The target is the ascorbate-specific PTS system EIIA component from Mycoplasmatota.

Target sequence: MNKINLLDILKKYQSINVNLVAKDWKEAVFLSIKPLIDNNLVEPRYYDAVIKNTIEYGPYYIISENLAMPHAQSDAGVKENSFSLITLKSPVYFEGDERPVRVLIALAATSAEIHTSEALPQIVAIFEDNNNLEKIINAKTSDEIIEIISKIDFQKYLI

Starting minibinder sequence: DFISFVSEYEDEDVKFLARLADKPKLDSKTLLSLADSVRIASLSEDPEENKKLEEIYEEIYREFLENQ

Predicted starting complex, target first:
């Protein structure tokens, strides 16, 4: 794909899942990546790479209170630029970080350039306004999350 | 300052981080996490390339923290 659209990808693969239960951070990360595996957007080893990187480097993808963005490098089994979004009924905690995580947006990019120039700005646009994150946490359906995201002006973050 | 320092790099990922640092809604903790995200996404199987990348980001982290 020459142009990534986060919302279109989430809708196309139906990769929004709300109010999931995870016993720990590894299960939360798995639940966030599973839709990408099931849709053949990443190889199963992509999950292993995220876990390995988390253990080695710490939870580098917790970007604010309540929000994590699990990802690994593009050569770790990424087949197609993709996103998923999950919310948790109860927060999970990562080792070495005190912040609770209730929302996980898994990210797979086919190159580091696409990760940084296209994927990351769209995630930042969603969560720049803390009200959006609170609404996402409290959403009861995937359609509510689609509605929240549909109102965001992504053009101000595309450079 | 940090924005000026980072802007002198040719690397597009580093330039992107500088543009994010200029936005008033992102705090330093978020910016450091985004820098880590960009670094990890850029890792490869080549340990020499990863070493060069790590050296660049160590300098960026140092400059960022010194300009807090």
């Amino acid at each position: 794909m020459n142009k990534i659209n986060l919302l279109d990808i989430l809708k196309k693969y139906q990769s929004i899942n709300v109010n999931l239960v995870a016993k720990d951070w590894k299960e939360a990360v798995f639940l966030s990546i599973k839709p990408l595996i099931d849709n053949n957007l990443v190889e199963p080893r992509y999950y292993d790479a995220v876990i390995k990187n988390t253990i080695e480097y710490g939870p580098y993808y917790i970007i604010s209170e309540n929000l994590a963005m699990p990802h690994a490098q593009s050569d770790a089994g990424v087949k197609e630029n993709s996103f998923s979004l999950i919310t948790l009924k109860s927060p999970v905690y990562f080792e070495g970080d005190e912040r609770p995580v209730r929302v996980l947006i898994a990210l797979a990019a086919t190159s580091a350039e696409i990760h940084t120039s296209e994927a990351l700005p769209q995630i930042v646009a969603i969560f720049e306004d803390n009200n959006n994150l609170e609404k996402i946490i409290n959403a009861k359906t995937s359609d509510e999350i689609i509605e929240i995201i549909s109102k965001i002006d992504f053009q101000k973050y595309l450079i | 300052d940090f924005i000026s320092f980072v802007s002198e790099y040719e690397d597009e990922d580093v330039k992107f981080l500088a543009r994010l640092a200029d936005k008033p809604k992102l705090d330093s903790k978020t910016l450091l996490s985004l820098a880590d995200s960009v670094r990890i996404a850029s890792l490869s199987e080549d340990p020499e390339e990863n070493k060069k990348l790590e050296e660049i980001y160590e300098e960026i982290y140092r400059e960022f923290l010194e300009n807090q």

All structures and binding effects described here were computed, and only experiments could confirm them.

The first trial made the binder mutations Lys25→Asn and Ile40→Met. Lys25, in a loop, had formed a salt bridge with the target's Glu128, while Ile40, in helix 3, lay against the target's Tyr57 and Tyr60. Predicted binding was essentially unchanged, so the starting design remained the running best. Asn25 still touched Glu128 without the charge pairing, and Met40 also reached the target's Asn53. Either both changes mattered little or their effects cancelled.

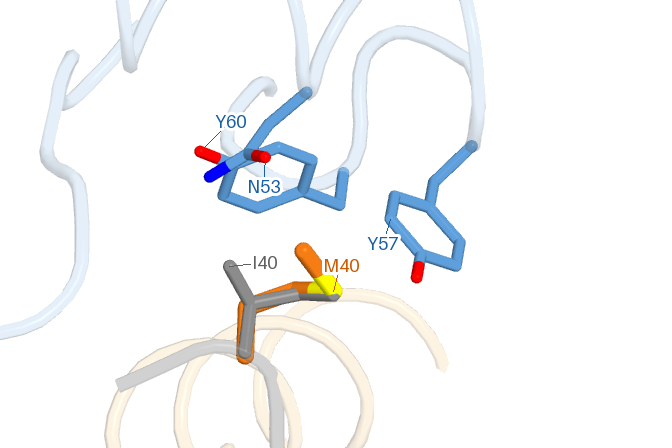
Ile40→Met near the target's Asn53, Tyr57 and Tyr60, with the old side chain in gray, the new one in orange and target residues in blue. Throughout, dashed lines are the polar contacts of just the one model drawn; the discussion ignores those that don't recur across predictions.

The second trial paired Pro24→Leu with Lys29→Arg. Pro24, in helix 2, had no lasting contact with the target. Lys29, in helix 3, formed a salt bridge with the target's Glu98, close to the like-charged Arg99. The variant was expected to be a much stronger binder and became the running best. Leu24 met the target's Tyr157, and Arg29 paired with both Asp97 and Glu98 while resting against Arg99. Nearby, the binder's Leu20 gained contact with the target's Ile159. Leucine offers hydrophobic surface and suits a helix better than proline, and arginine can span neighboring acids, so either mutation could have contributed.

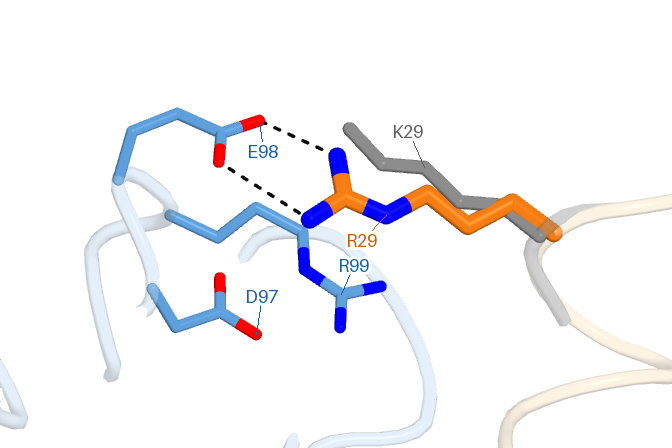
Lys29→Arg beside the target's Asp97, Glu98 and Arg99.

Next came Asp36→Arg alone, at a helix 3 position that touched the target's Tyr60. This mutation was predicted to boost binding and was carried forward. Arg36 kept the Tyr60 contact and added a hydrogen bond to the backbone of the target's Tyr57, whose residue the binder's Arg39 now touched as well. Arginine's length and hydrogen bond donors probably let it reach a backbone carbonyl, something aspartate could not bond to.

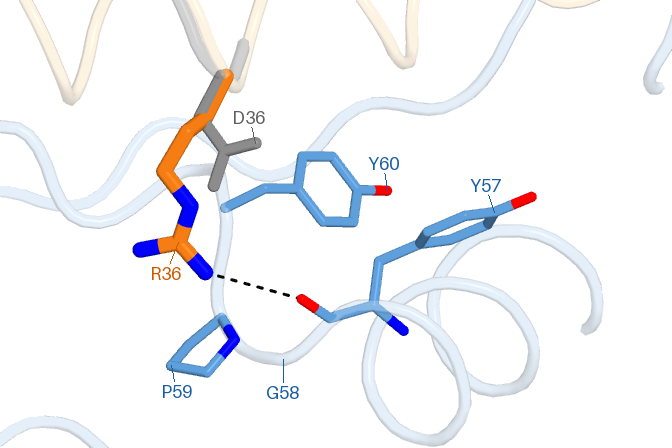
Asp36→Arg with the target's Tyr57, Gly58, Pro59 and Tyr60.

The fourth trial introduced Phe16→Tyr and Ser33→Trp. Phe16, in helix 2, sat among the target's Thr116, Ser117, Pro121 and Ile159. Ser33, in helix 3, hydrogen bonded to the backbone of the target's Ile62 and touched Ile63. The pair was predicted to diminish binding sharply and was dropped. Tyr16 kept its neighbors and bonded to the Ser117 backbone. Trp33 lost the serine's hydrogen bond and pressed against the target's Tyr60, Ile63 and Arg99, while the binder's Arg29 lost its salt bridges. The large, rigid indole may have crowded this region.

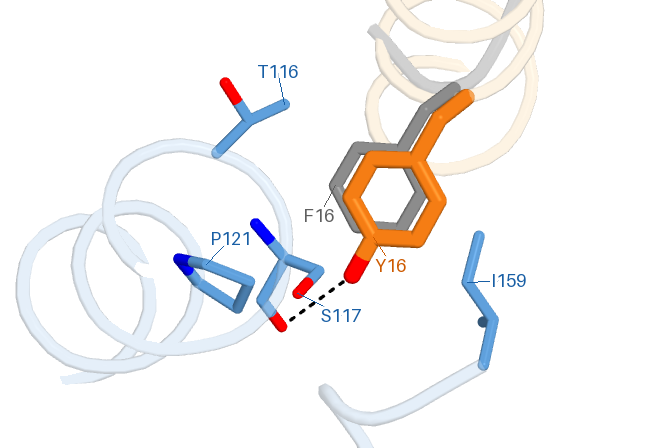
Phe16→Tyr among the target's Thr116, Ser117, Pro121 and Ile159.

Lys23→Pro changed a helix 2 residue that hydrogen bonded to the backbone of the target's Leu158 and touched Ile159. The result was expected to be a far weaker binder than the running best. Pro23 only grazed the target's Glu128, and the binder's Phe16 and Leu20 both lost Ile159. Proline lacks a backbone amide hydrogen, so it probably distorted the helix and loosened its hold on the target's C-terminal end.

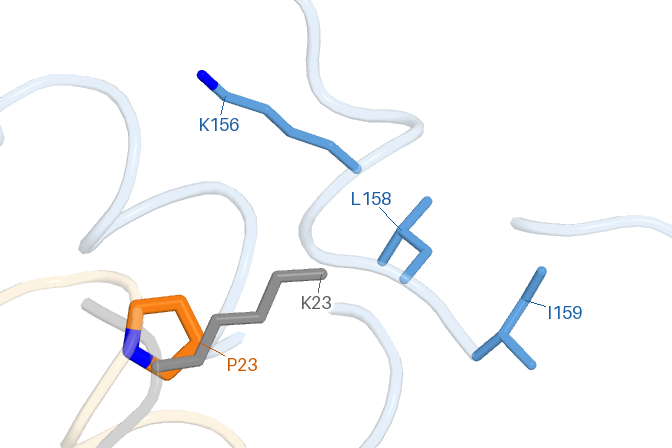
Lys23→Pro near the target's Lys156, Leu158 and Ile159.

The sixth trial combined Arg29→Lys and Arg36→Ser, replacing the arginines that engaged the target's Asp97 and Glu98 and its Tyr57 backbone, respectively. Together they were predicted to diminish binding, and the running best stood. Lys29 made no salt bridge yet stayed near the target's positive Arg99. Ser36 still touched Tyr60 but no longer bonded to Tyr57. Losing that bond was a plausible cause, given the third trial, though Lys29 may also have played a part.

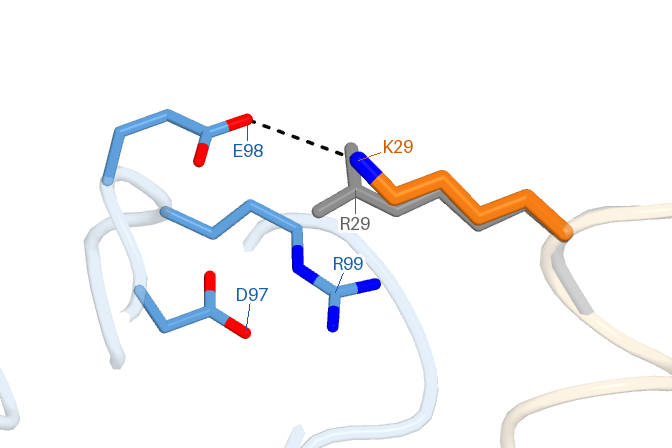
Arg29→Lys next to the target's Asp97, Glu98 and Arg99.

Leu17→His and Arg19→Gln followed, both in helix 2. Leu17 had only brushed the target's Thr116 and Leu120, and Arg19 had lightly touched Ile159. This variant was expected to be a much weaker binder and was set aside. His17 made no consistent target contact, Gln19 remained marginal, and the binder's Asp13 and Lys23 lost their contacts with Thr116 and Ile159, respectively. Such small changes did not readily explain the size of the effect, although a polar histidine might have disturbed how the helix was seated.

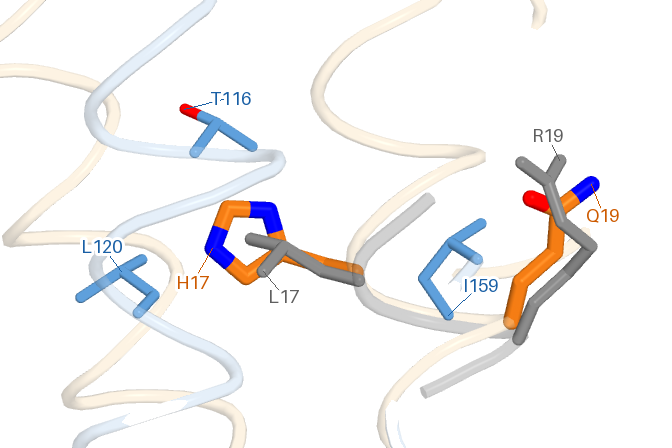
Leu17→His and Arg19→Gln with the target's Thr116, Leu120 and Ile159.

The eighth trial made Leu20→Met and Leu24→Glu in helix 2. Leu20 had rested on the target's Pro121 and Ile159, and Leu24 on Val124 and Tyr157. The mutations were predicted to diminish binding greatly and were not kept. Met20 shifted to Val124, Glu24 lost touch with the target, and the binder's Phe16 came away from Ser117 and Ile159. A charged glutamate probably suited this largely nonpolar patch poorly, though the methionine's share could not be separated.

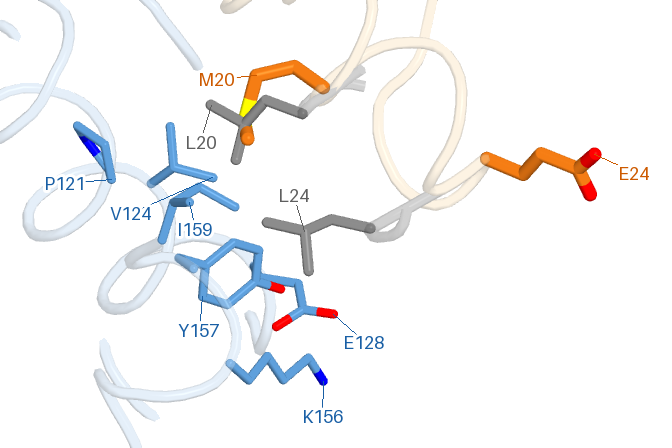
Leu20→Met and Leu24→Glu facing the target's Pro121, Val124, Glu128, Lys156, Tyr157 and Ile159.

Tyr9→Ala and Leu17→Val were then tested together. Tyr9, in a loop, had no regular target contact, and Leu17 was only just within reach of the target's Thr116 and Leu120. The design was expected to be a stronger binder, and it became the running best. Ala9 stayed clear of the target and Val17 remained as peripheral as the leucine, so the contacts did not explain the gain. Smaller side chains may have helped the binder's own packing.

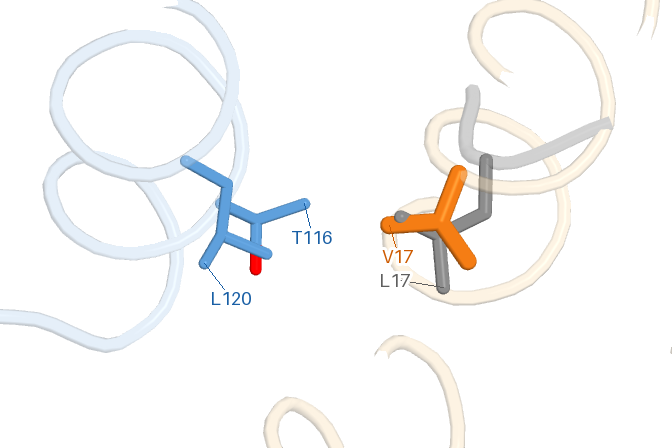
Leu17→Val near the target's Thr116 and Leu120.

The tenth trial joined Ser33→Met with Leu43→Gln. Ser33 bonded to the backbone of the target's Ile62, and Leu43, in the loop after helix 3, lay against the target's Tyr57 and Gln73. Binding was predicted to stay about level, and neither mutation was adopted. Met33 traded the hydrogen bond for packing against Tyr60, Ile62 and Ile63, while Gln43 hydrogen bonded to Tyr57. Flexible methionine apparently fitted more easily than tryptophan had, and the new interactions may simply have replaced the old.

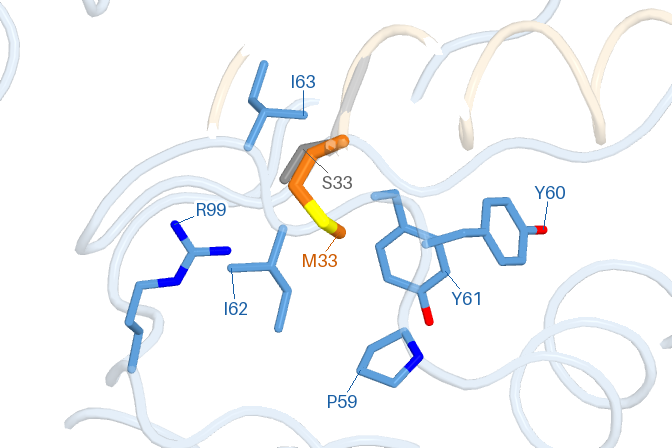
Ser33→Met beside the target's Pro59, Tyr60, Tyr61, Ile62, Ile63 and Arg99.

Leu20→Gly and Arg36→Lys altered both contacting helices. Leu20 covered the target's Pro121 and Ile159, and Arg36 engaged Tyr60 and the Tyr57 backbone. The variant was expected to be a far weaker binder and was discarded. It could not be placed reliably on the target, so no new contacts could be described. Glycine removes hydrophobic surface and destabilizes helices, and lysine has fewer hydrogen bonding options than arginine; either might have been responsible.

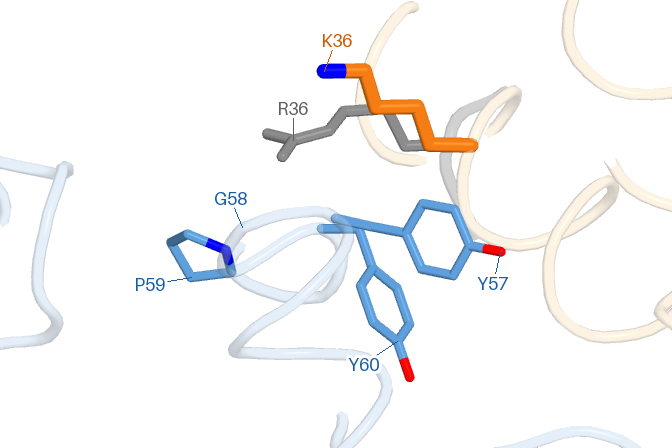
Arg36→Lys with the target's Tyr57, Gly58, Pro59 and Tyr60.

The twelfth trial made Asp11→Lys, at a loop position with no persistent target contact, and Leu20→Phe, at the position facing the target's Pro121 and Ile159. A large drop in binding was predicted, leaving the running best in place. Lys11 stayed off the target. Phe20 kept the leucine's partners and added Val124, but the binder's Asp13, Leu26 and Ile40 lost contact with the target's Thr116, Val124 and Asn53, respectively. The ring may have nudged the binder out of position, or the charge reversal may have unsettled its loop.

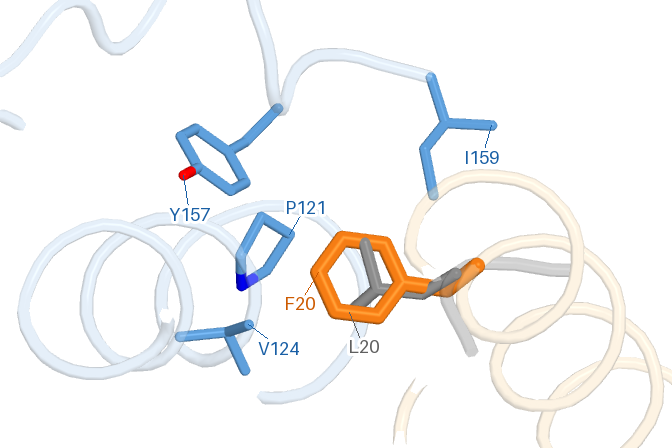
Leu20→Phe among the target's Pro121, Val124, Tyr157 and Ile159.

Phe16→Tyr returned, this time with Glu45→Arg. Phe16 touched the target's Thr116, Ser117, Pro121 and Ile159, while Glu45, in a loop, sat near the like-charged Asp75 of the target. The variant was expected to bind about as well as the running best, which was retained. Tyr16 again bonded to the Ser117 backbone, and Arg45 formed a salt bridge with Asp75. Exposed polar interactions compete with water, which may be why they brought no net benefit. The tolerance of tyrosine here also pointed to Trp33 as the likelier problem in the fourth trial.

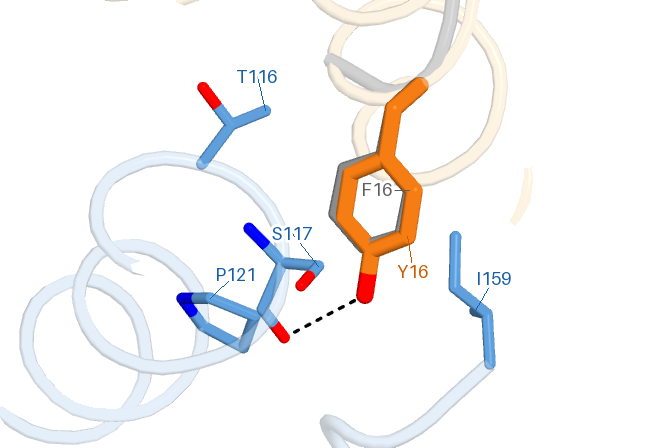
Phe16→Tyr against the target's Thr116, Ser117, Pro121 and Ile159.

Ser37→Tyr was tried alone. Ser37, in helix 3, hydrogen bonded to the target's His71 and His115, and also reached His71 through its backbone. The mutation was predicted to diminish binding severely and was rejected. Tyr37 kept a bond to His115 and touched the target's Tyr60, Tyr61, Ile63, Met69, His71 and Leu120, but the His71 hydrogen bonds disappeared. The binder's Ser33 lost its bond to Ile62, and its Val38 and Arg39 lost Thr116 and Tyr57. In this design, fitting the ring seemed to cost more than its packing returned.

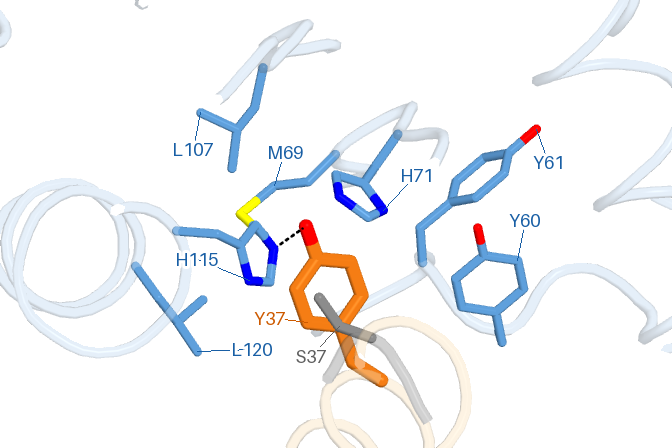
Ser37→Tyr surrounded by the target's Tyr60, Tyr61, Met69, His71, Leu107, His115 and Leu120.

The fifteenth trial made Leu20→Ala and Val38→Ala. Leu20 met the target's Pro121 and Ile159, and Val38, in helix 3, met Thr116. The outcome was expected to be a weaker binder, so it went no further. Ala20 held Ile159 but lost Pro121, and Ala38 only skimmed His115 and Thr116. The binder's Ala41 picked up the target's Ala112, which probably did not make up for the lost hydrophobic surface.

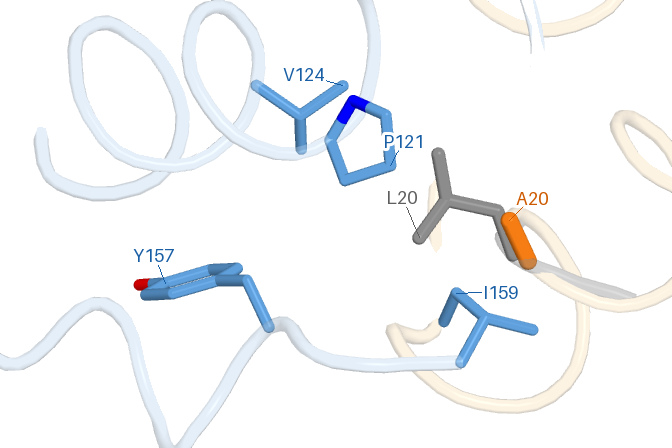
Leu20→Ala near the target's Pro121, Val124, Tyr157 and Ile159.

Arg29→Met came with Ser44→Gln. Arg29 formed salt bridges with the target's Asp97 and Glu98 next to Arg99, and Ser44, in a loop, had faint contact with Asp75. Little change in binding was predicted, and the running best was kept. Met29 merely brushed Arg99, and Gln44 had no lasting target contact. The salt bridges therefore seemed dispensable, perhaps because repulsion from Arg99 had offset them. This suggested that Leu24 had mattered more in the second trial, and the loss of Arg36 more in the sixth.

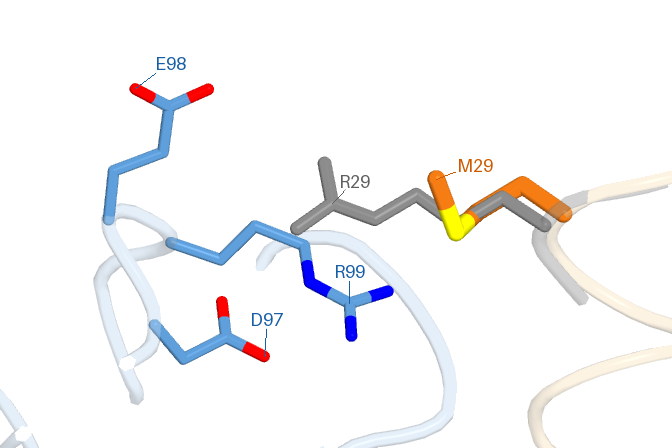
Arg29→Met beside the target's Asp97, Glu98 and Arg99.

The seventeenth trial changed the loop after helix 3 with Leu43→Ile and Glu45→Leu. Leu43 touched the target's Tyr57 and Gln73, and Glu45 lay near Asp75. These mutations were predicted to diminish binding and were left behind. Ile43 kept the same partners, Leu45 scarcely reached Asp75, and the binder's Ile40 lost the target's Asn53. The contacts offered little explanation, though a branched isoleucine or an exposed leucine may have suited the loop poorly.

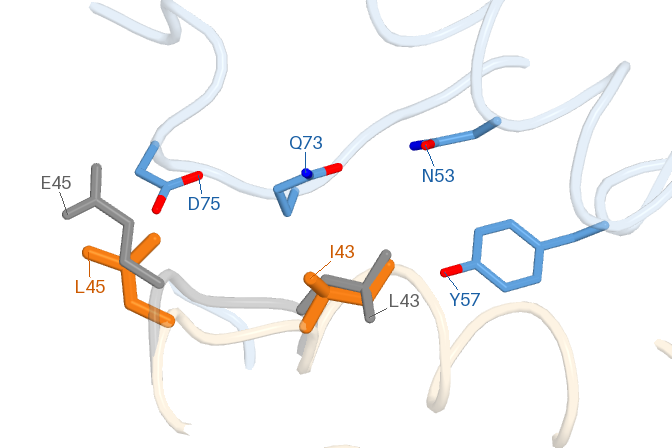
Leu43→Ile and Glu45→Leu with the target's Asn53, Tyr57, Gln73 and Asp75.

Ser37→Tyr was then paired with Arg19→Met. Ser37 bonded to the target's His71 and His115, while Arg19 only grazed Ile159. Predicted binding was comparable to that of the running best, which stayed unchanged. Tyr37 made the same contacts as before, and Met19 made none consistently. Helix 2 shifted its hold: the binder's Leu20 and Lys23 left Ile159, Lys23 met the target's Tyr157, and Leu24 gained Val124 and Ala125. Since tyrosine alone had been so costly, Met19 apparently compensated, perhaps through this rearrangement.

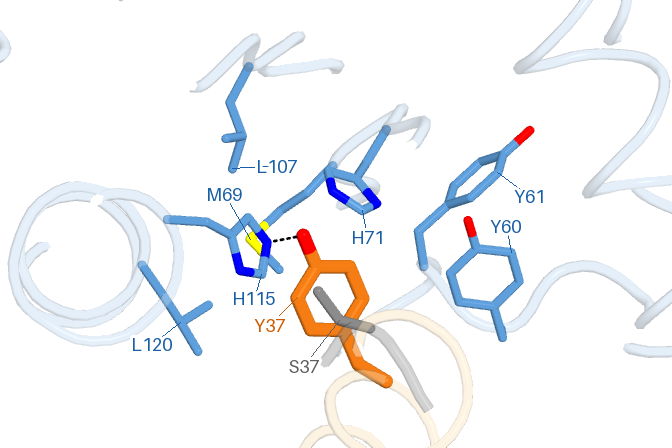
Ser37→Tyr amid the target's Tyr60, Tyr61, Met69, His71, Leu107, His115 and Leu120.

The nineteenth trial combined Phe16→Tyr with Ile40→Pro. Phe16 lay against the target's Thr116, Ser117, Pro121 and Ile159, and Ile40 against Asn53, Tyr57 and Tyr60. The variant was expected to be a much weaker binder and was not adopted. Tyr16 bonded to the Ser117 backbone but lost Pro121, and Pro40 retained only Tyr60. The binder's Ser33 and Arg36 lost their bonds to the target's backbone. Because Tyr16 had been tolerated earlier, proline's disruption of helix 3 was the likelier cause.

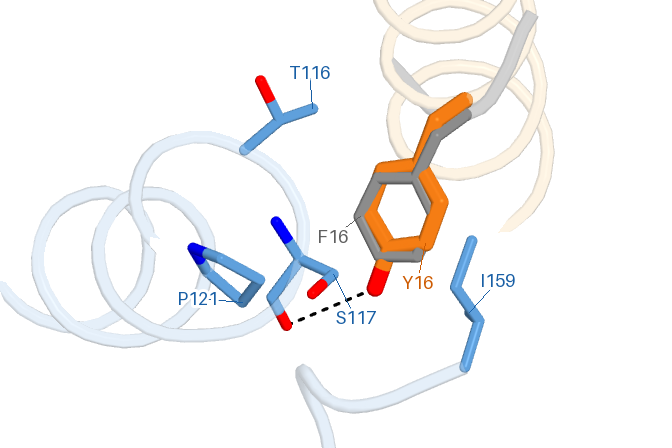
Phe16→Tyr alongside the target's Thr116, Ser117, Pro121 and Ile159.

The overall best was the design from the ninth trial, carrying Tyr9→Ala, Leu17→Val, Pro24→Leu, Lys29→Arg and Asp36→Arg. It was expected to be a much stronger binder than the starting design, and its interface was modelled with confidence.

Final sequence: DFISFVSEAEDEDVKFVARLADKLKLDSRTLLSLARSVRIASLSEDPEENKKLEEIYEEIYREFLENQ

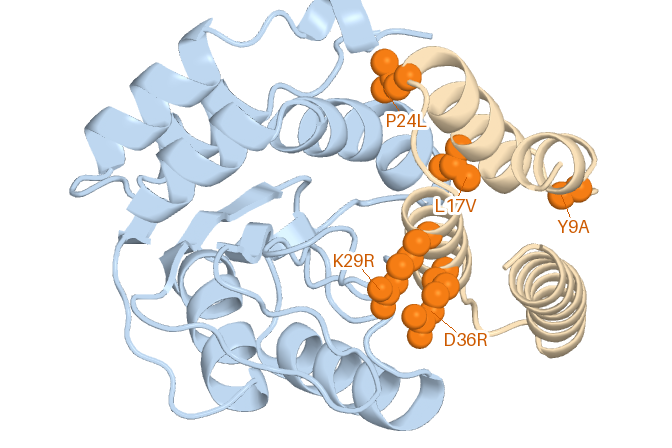
The final complex, with the target in pale blue, the binder in pale orange and side chains that differ from the start as orange spheres.

For this target, the predictions favored a binder with two intact contacting helices. Helix 2 did best with nonpolar side chains facing the target's Pro121, Tyr157 and Ile159: an aromatic ring at binder position 16 and leucines at 20 and 24. Every variant that replaced Leu20 fared worse, although each carried a second mutation.

On helix 3, the predictions favored Arg36 reaching the target's Tyr57 backbone, a small Ser37 bonding to His71 and His115, Val38 against Thr116, and isoleucine or methionine at 40 against Tyr57 and Tyr60. Position 33 accepted serine or methionine. Salt bridges from binder positions 25, 29 and 45 appeared optional.

The predictions argued against proline at binder positions 23 and 40 and against tyrosine at 37 without a compensating change. Less certainly, they disfavored tryptophan at 33 and polar residues at 17 or 24. Additional contacts did not by themselves improve predicted binding, particularly when they displaced existing ones.